# Editing an antibody against an RNA polymerase sigma factor

The target is an RNA polymerase sigma factor from Lachnospiraceae, possibly a single domain of it: MKTINLRWIYPHYRHDEFVEVSDEVWEAMRQAQREYRLTLVRLAEAINHLSETQARRIRARYLLGMKVIEIAAIEGVIPSCVGSSIRAGLKNIRKYFEKKKWRVSREWEQWNS

The starting antibody Fv, numbered sequentially along each chain: VH: QVQLVQSGAEVKKPGSSVKVSCKASGGSFSNSVVSWVRQAPGQGLEWMGWIIPAYEDTNYAQKFQGRVIITADESSNTAYMELNSLKSEDTAVYYCAKGTVRMRGGLVFDINLDFDIWGQGTMVTVSS VL: DIVLTQTPLSLPVSLGDQASISCRSSQSVVDLYGINQLHWYLQKPGQSPKLLIYKVSNRASGVPDRFSGSGSGTDFTLKISRVEAEDLGVYFCSQSRSFLTVTFGAGTKLELK

The predicted pose of the binder on its target:
């Protein structure tokens, strides 16, 4: 049995809350965290191979949570231009993962959907 | 205010192991990543690995994979680095260094590996 | 692996000189969030390294404003506007793009002529 703190997992927890889990559950959680961390590293590499414009807009949309219209307003461009750029950037990221033969995580599937 | 205090110098024979300790005083490791970095005499800095004590989560440089074991005891605010199968090339000063970690959403998102706090170093000499 | 190449390896100066140290990386050090994870340390004789500059241009606590950092992507520079005796030692650049690994440059020794 392993003791975990739910505060490590759920950002809405403001205090420690300890629970016990089996060794099998603990190992599965650790593996999922490592796979997600690896996916984030690979995404960073893929984004670094985009144009500066595509990279900036993808970070704004998915890491800062900005809507396309907000990004367009800040950059002084039309929203359809930003939308097309993001779609092209996501397509280029997908191609990069395919070129590297990298598997995607569950987090990437949600982000890309 | 946080200080990292390391164990004393050691003299070892080839083939043996060494375990260096790194204790935090004036603070804790609860939101920390602890790295181990070595420096052979007259040489540069070489990163060996890190631990996030709260998770007991580790990552090792490929060069040391299989020879280094990094552990921590969060309750005593102490991290440890054990290096096995020592060779004369392992003669170096071994440093612990601390960065910060902010946990989010079941994932560690903000691991700062810009080390603002360093231990005093531990000389390990490997000679026959 | 990201390789950091520092130039020069030795930099003889007179007190009061300007000094400039280069660090070039084999790959972009821009992380997932668009941040350049490039840092500078000073190691004075007989001492542990001390953080000078983090994330390209941010001075660590207590570091005088004669130290400045600049650059992006793969090319970075540390400048000292007026070298003082306490600035002598070995300067290392470091990268931490992936959160998984850290690499260091070989070091630049700042020494008196």
């Amino acid at each position: 049995m392993k003791t975990i703190n739910l505060r490590w997992i759920y950002p809405h927890y403001r205090h420690d809350e300890f629970v016990e889990v089996s060794d099998e559950v603990w190992e599965a959680m650790r593996q999922a965290q490592r796979e997600y961390r690896l996916t984030l590293v690979r995404l960073a590499e893929a984004i670094n191979h985009l144009s500066e414009t595509q990279a900036r807009r993808i970070r704004a949309r998915y890491l800062l949570g900005m809507k396309v219209i907000e990004i367009a307003a800040i950059e002084g461009v039309i929203p359809s231009c930003v939308g097309s750029s993001i779609r092209a950037g996501l397509k280029n990221i997908r191609k990069y993962f395919e070129k590297k033969k990298w598997r995607v995580s569950r987090e990437w599937e949600q982000w890309n959907s | 205010q946080v200080q990292l205090v390391q164990s004393g110098a050691e003299v070892k024979k080839p083939g043996s192991s060494v375990k260096v300790s790194c204790k935090a005083s004036g603070g804790s490791f609860s939101n920390s990543v602890v790295s181990w970095v070595r420096q052979a005499p007259g040489q540069g800095l070489e990163w060996m690995g890190w631990i996030i004590p709260a998770y007991e989560d580790t990552n090792y440089a490929q060069k040391f994979q299989g020879r280094v074991i990094i552990t921590a005891d969060e309750s005593s605010n102490t991290a440890y680095m054990e290096l096995n199968s020592l060779k004369s090339e392992d003669t170096a000063v071994y440093y612990c260094a601390k960065g910060t970690v902010r946990m989010r959403g079941g994932l560690v998102f903000d691991i700062n590996l810009d080390f603002d706090i360093w231990g005093q170093g531990t000389m390990v000499t490997v000679s026959s | 692996d990201i390789v950091l190449t520092q130039t020069p390896l030795s930099l003889p100066v007179s007190l009061g000189d300007q000094a400039s140290i280069s660090c070039r990386s084999s790959q972009s050090v821009v992380d997932l969030y668009g941040i350049n994870q490039l840092h500078w340390y000073l190691q004075k004789p007989g001492q542990s390294p001390k953080l000078l500059i983090y994330k390209v241009s941010n001075r660590a606590s207590g570091v005088p404003d004669r130290f400045s950092g600049s650059g992006s992507g793969t090319d970075f520079t540390l400048k000292i506007s007026r070298v003082e005796a306490e600035d002598l030692g070995v300067y290392f650049c470091s990268q931490s793009r992936s959160f998984l690994t850290v690499t260091f440059g070989a070091g630049t020794k700042l020494e008196l002529k």

All structures and binding effects here are computed predictions, not experimental findings.

## 1. VL Phe99

Should editing VL phenylalanine 99 to tyrosine weaken binding? No, it is predicted to bind better than the starting design, and becomes the incumbent.

Phe99, in CDR-L3, has no steady contact, whereas Tyr99 rests against target Arg37, Leu40 and Val41. The pose also shifts: VH Trp50 meets target Arg37, and VH Tyr55 leaves target Trp8 for Met29 and Arg30. The gain may owe more to this repositioning than to the hydroxyl itself.

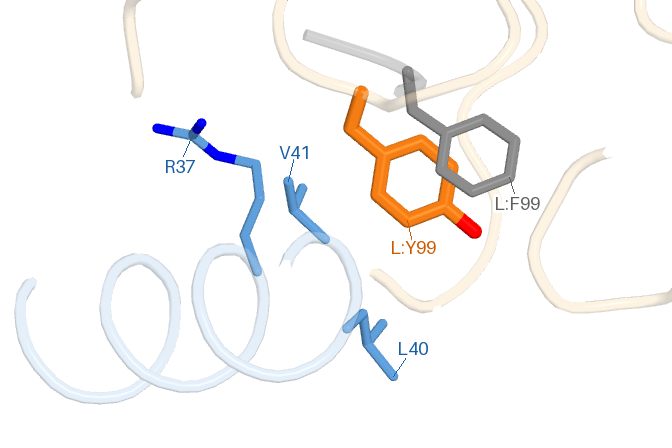
VL phenylalanine 99 to tyrosine beside target Arg37, Leu40 and Val41, with the old side chain gray, the new orange and the target's residues blue. The close-ups each come from a single predicted structure, whose polar contacts are dashed; the discussion ignores those that don't recur across predictions.

## 2. VH Glu56 and VL Arg97

Does a mutant taking VH glutamate 56 to glutamine and VL arginine 97 to asparagine bind better or worse? Worse; predicted binding drops.

Gln56 still lies against target Trp26, but as a neutral amide it loses the salt bridge to target Lys2, a plausible cost. VL Asn97 also gives up a faint touch on target Asn48, so neither edit can be blamed alone.

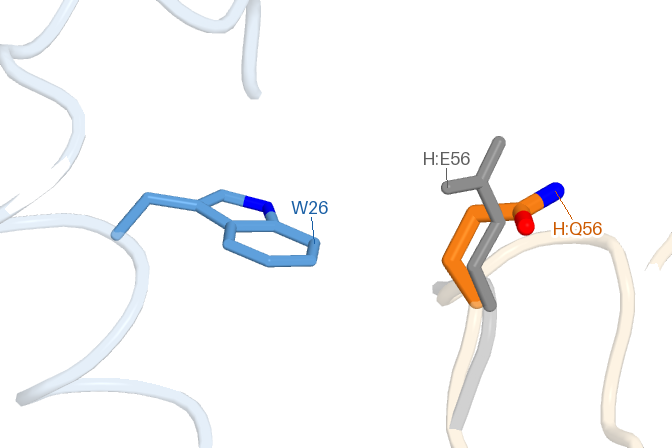
VH glutamate 56 to glutamine near target Trp26, with the old binder laid onto the new pose.

## 3. VH Asp57 and VH Val108

Do VH aspartate 57 to serine and VH valine 108 to asparagine make a better or a worse binder? A far worse one, by prediction.

The mutant has no reliable pose, so its contacts are unknown. In the incumbent, Asp57 pairs with target Arg37, while Val108 leans on target Gln33 and hydrogen-bonds to it through the backbone. Losing either the charge or the nonpolar contact could matter.

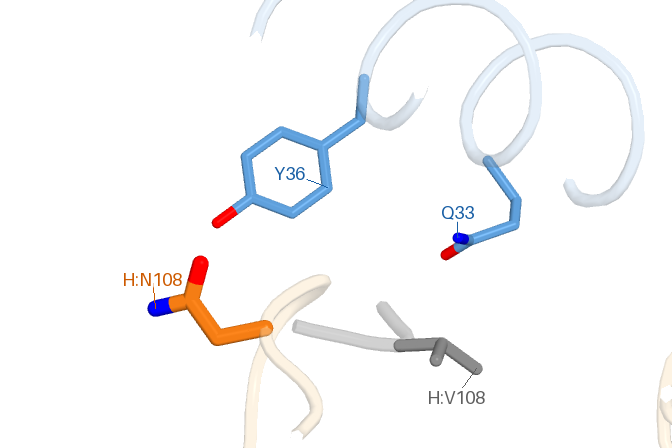
VH valine 108 to asparagine near target Gln33 and Tyr36, laid onto the earlier design's pose.

## 4. VH Phe29 and VH Ser30

Do VH phenylalanine 29 to leucine and VH serine 30 to methionine leave affinity intact? Predicted affinity actually increases, and this mutant becomes the incumbent.

VH position 29 has no steady contact either way. Ser30 only grazes target Trp8, but the longer, nonpolar Met30 settles against its ring. VH Ser28 and the framework's VH Glu74 also gain contacts with that tryptophan. Covering it better probably helps, though Leu29 may contribute by reshaping CDR-H1.

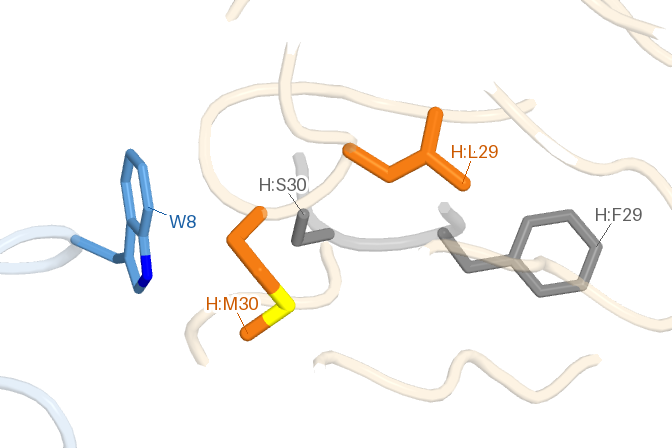
VH serine 30 to methionine and phenylalanine 29 to leucine near target Trp8.

## 5. VH Phe109

How does binding shift, if at all, with VH phenylalanine 109 to glutamine? It shifts downward in the prediction.

Phe109, in CDR-H3, lies against target Tyr36. Gln109 keeps that contact and adds a hydrogen bond, while contacts around target Trp8 rearrange. The new bond apparently cannot repay the loss of a broad aromatic surface.

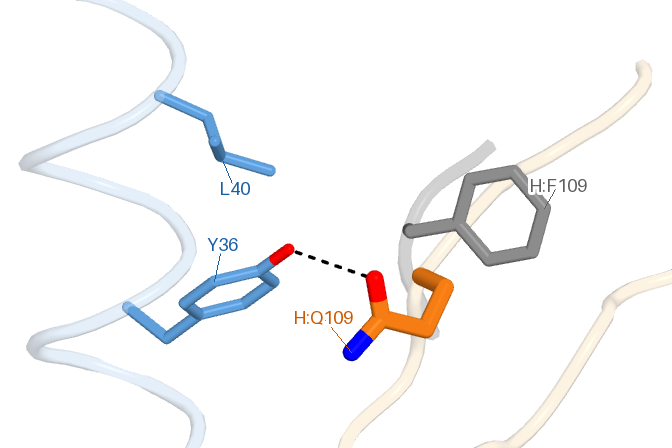
VH phenylalanine 109 to glutamine near target Tyr36 and Leu40.

## 6. VH Leu107 and VL Leu32

How does a mutant with VH leucine 107 to arginine and VL leucine 32 to phenylalanine compare with the incumbent? Its predicted affinity falls far short.

No dependable pose emerges. VH Leu107 normally touches target Gln33 and Tyr36, and VL Leu32 nestles among target Leu40, Leu43, Ala44 and Leu63. Arginine may bring an unwelcome charge to the first site, or phenylalanine may crowd the second.

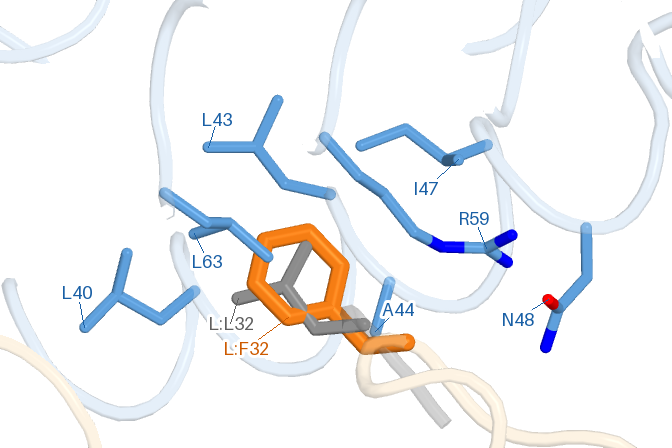
VL leucine 32 to phenylalanine among target Leu40, Leu43, Ala44, Ile47, Asn48, Arg59 and Leu63.

## 7. VH Asp57 and VH Leu107

Should VH aspartate 57 to arginine with VH leucine 107 to valine bind worse than the incumbent? Yes, it is predicted to bind far worse.

The mutant's placement is uncertain. Arg57 would put a positive charge where aspartate pairs with target Arg37, and the shorter Val107 may not reach target Gln33 and Tyr36. Either could explain the drop.

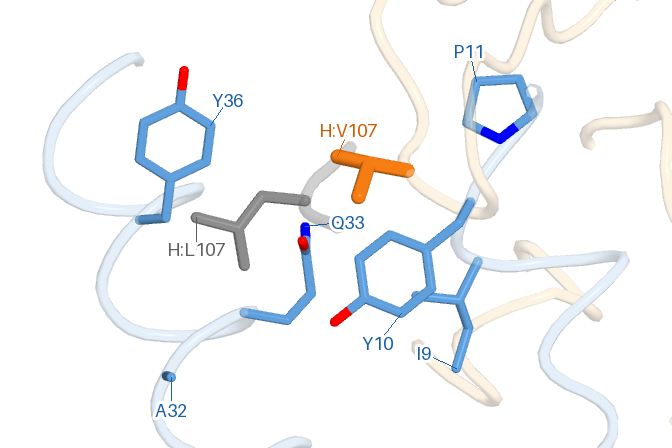
VH leucine 107 to valine near target Ile9, Tyr10, Pro11, Ala32, Gln33 and Tyr36, laid onto the earlier design's pose.

## 8. VH Tyr55 and VL Tyr99

Is binding better or worse with VH tyrosine 55 to phenylalanine and VL tyrosine 99 to proline? Far worse, according to the model.

VH Phe55 keeps target Trp26, Met29 and Arg30 but loses Ile9 and Gln33. VL Pro99 retains only target Val41, releasing Arg37 and Leu40. Both sites lose coverage, and proline may also distort its loop.

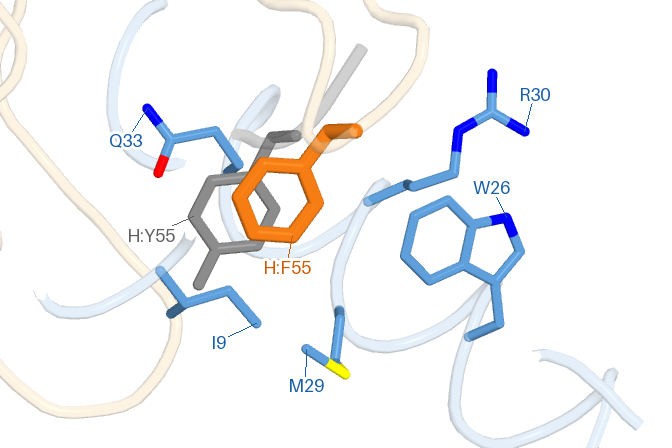
VH tyrosine 55 to phenylalanine among target Ile9, Trp26, Met29, Arg30 and Gln33.

## 9. VH Leu107 and VL Tyr99

Do VH leucine 107 to phenylalanine and VL tyrosine 99 to phenylalanine give a better or a worse binder? A better predicted binder, which becomes the incumbent.

VH Phe107 keeps target Gln33 and Tyr36 and adds Ala32, suggesting that a larger nonpolar face suits this helix. VL position 99 returns to its starting residue, which now reaches target Arg37 and Leu40, though not Val41. Its hydroxyl seems dispensable here, but the edits' separate effects are unknown.

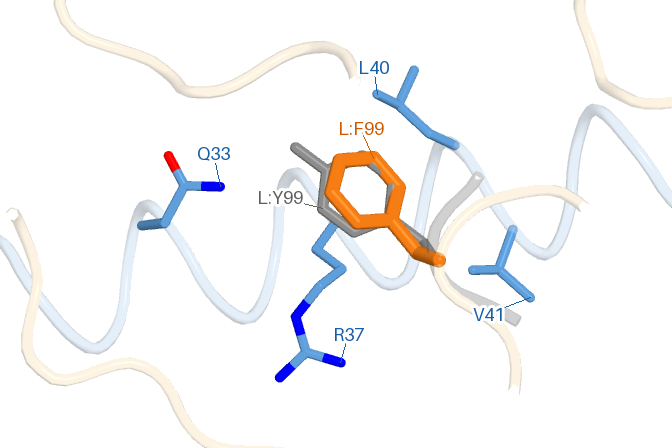
VL tyrosine 99 to phenylalanine near target Gln33, Arg37, Leu40 and Val41.

## 10. VH Tyr55 and VL Tyr33

Does affinity survive VH tyrosine 55 to glycine together with VL tyrosine 33 to threonine? No, predicted affinity drops sharply.

The model cannot place this mutant with confidence. Glycine removes the side chain spanning target Ile9, Trp26, Met29 and Gln33, while threonine replaces the ring resting on target Leu63. Too much packing surface is probably lost.

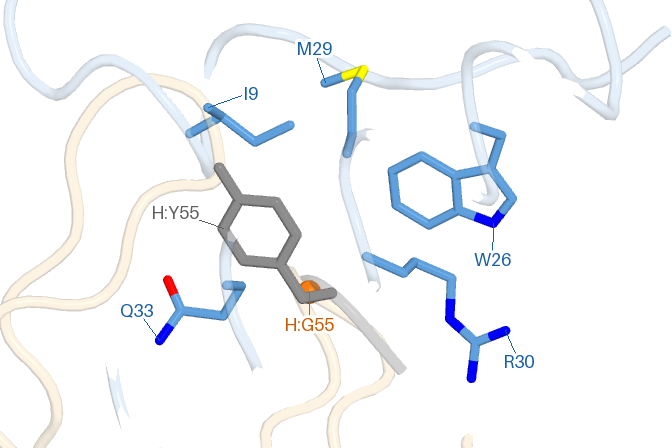
VH tyrosine 55 to glycine near target Ile9, Trp26, Met29, Arg30 and Gln33, laid onto the earlier design's pose.

## 11. VH Asn31 and VH Phe107

Which way does binding move with VH asparagine 31 to aspartate and VH phenylalanine 107 to tyrosine? Predicted binding moves downward.

Asp31 trades contact with target Trp8 for a salt bridge to target Arg7. Tyr107 touches the same residues as Phe107, so its contacts explain little. VH Tyr55 slips off target Ile9 and Trp26, suggesting that disturbed packing outweighs the new charge pair.

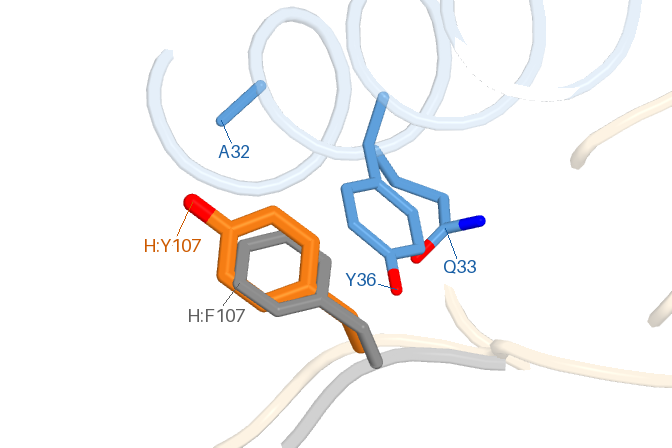
VH phenylalanine 107 to tyrosine beside target Ala32, Gln33 and Tyr36.

## 12. VH Asp57 and VL Ser28

How does the mutant carrying VH aspartate 57 to glutamine and VL serine 28 to threonine measure up? It trails the incumbent badly in predicted affinity.

VH Gln57 hydrogen-bonds to target Arg37 and the backbone of Arg30, and VL Thr28 gains contact with target Asn48. But the salt bridge to Arg37 disappears, as does one between VH Glu56 and target Arg30. Neutral bonds seem a poor substitute, consistent with the other mutants lacking VH Asp57, though each carries a second edit.

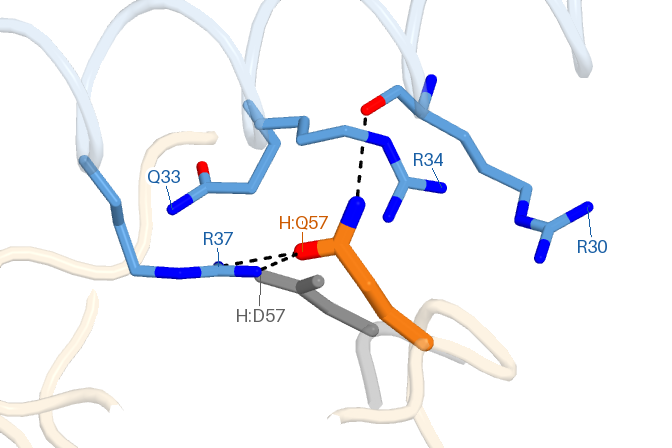
VH aspartate 57 to glutamine near target Arg30, Gln33, Arg34 and Arg37.

## 13. VH Asn31 and VH Tyr55

Should VH asparagine 31 to aspartate with VH tyrosine 55 to arginine weaken binding? Yes, the prediction is far worse than for the incumbent.

Asp31 has no steady partner this time, and Arg55 merely brushes target Trp8, Trp26, Arg30 and Gln33. VH Ser28 and Met30 also lose target Trp8. A flexible cation probably fits poorly in a largely nonpolar site bordered by arginine.

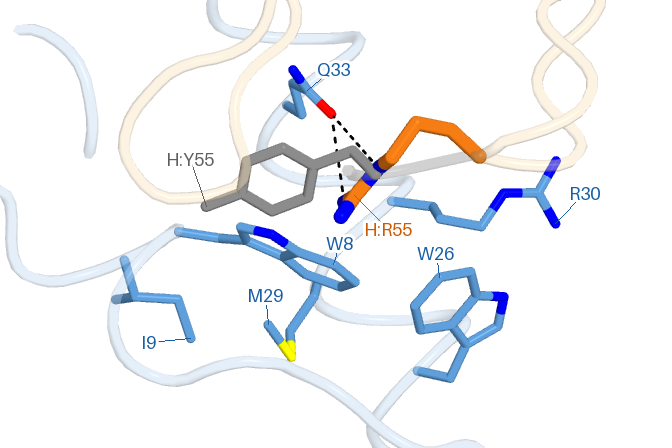
VH tyrosine 55 to arginine near target Trp8, Ile9, Trp26, Met29, Arg30 and Gln33.

## 14. VH Tyr55 and VL Arg97

Do VH tyrosine 55 to glutamate and VL arginine 97 to tyrosine bind better or worse? Far worse; predicted binding falls steeply.

VH Glu55 bonds to target Gln33 and Arg37 but abandons Ile9, Trp26 and Met29, while VL Tyr97 only skims target Ala44 and Glu45. The pose shifts and CDR-H1 contacts with target Trp8 are lost. Even a complementary charge seems unable to replace the ring's packing.

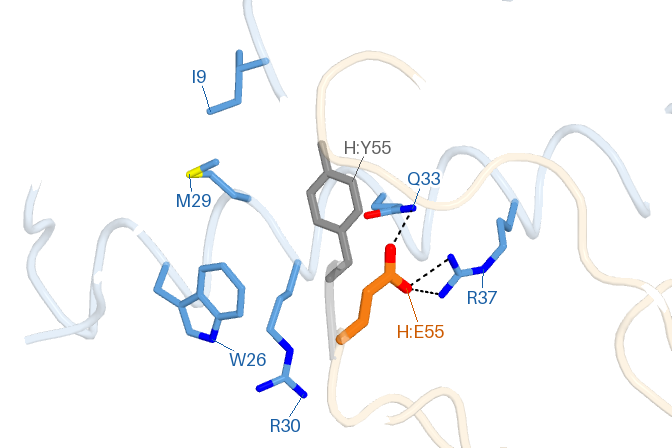
VH tyrosine 55 to glutamate near target Ile9, Trp26, Met29, Arg30, Gln33 and Arg37.

## What the predictions favor

The best design is mutant 9, which has a confidently modelled interface and is predicted to bind far better than the start. It carries VH Leu29, Met30 and Phe107, with VL position 99 back at phenylalanine.

Its sequence: VH: QVQLVQSGAEVKKPGSSVKVSCKASGGSLMNSVVSWVRQAPGQGLEWMGWIIPAYEDTNYAQKFQGRVIITADESSNTAYMELNSLKSEDTAVYYCAKGTVRMRGGFVFDINLDFDIWGQGTMVTVSS VL: DIVLTQTPLSLPVSLGDQASISCRSSQSVVDLYGINQLHWYLQKPGQSPKLLIYKVSNRASGVPDRFSGSGSGTDFTLKISRVEAEDLGVYFCSQSRSFLTVTFGAGTKLELK

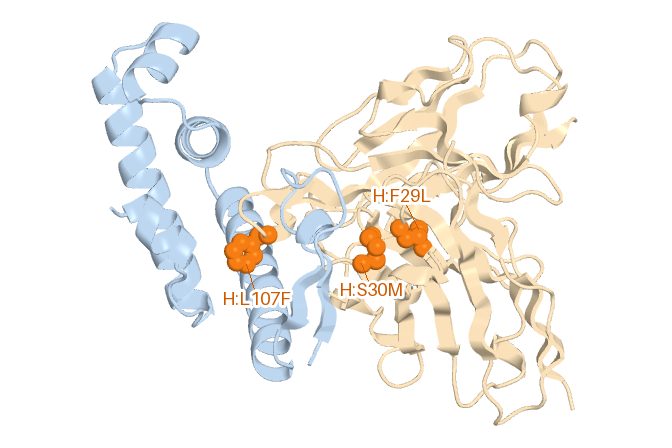
The final complex, with the target pale blue, the binder pale orange and side chains that differ from the start as orange spheres.

The predictions favor broad nonpolar and aromatic contact. That means VH Met30 on target Trp8, VH Tyr55 across target Ile9, Trp26 and Met29, and VH Phe107 and Phe109 around target Tyr36. They also favor an aromatic ring at VL 99 against target Arg37 and Leu40, and keeping VL Leu32 and Tyr33 by target Leu63. Acidic VH Glu56 and Asp57 suit the target's Lys2, Arg30 and Arg37.

They disfavor removing those acids, shrinking the packing residues, or trading rings for polar or charged groups, even when a new bond forms. Because most edits come in pairs, these preferences are firmer as a pattern than at any single position.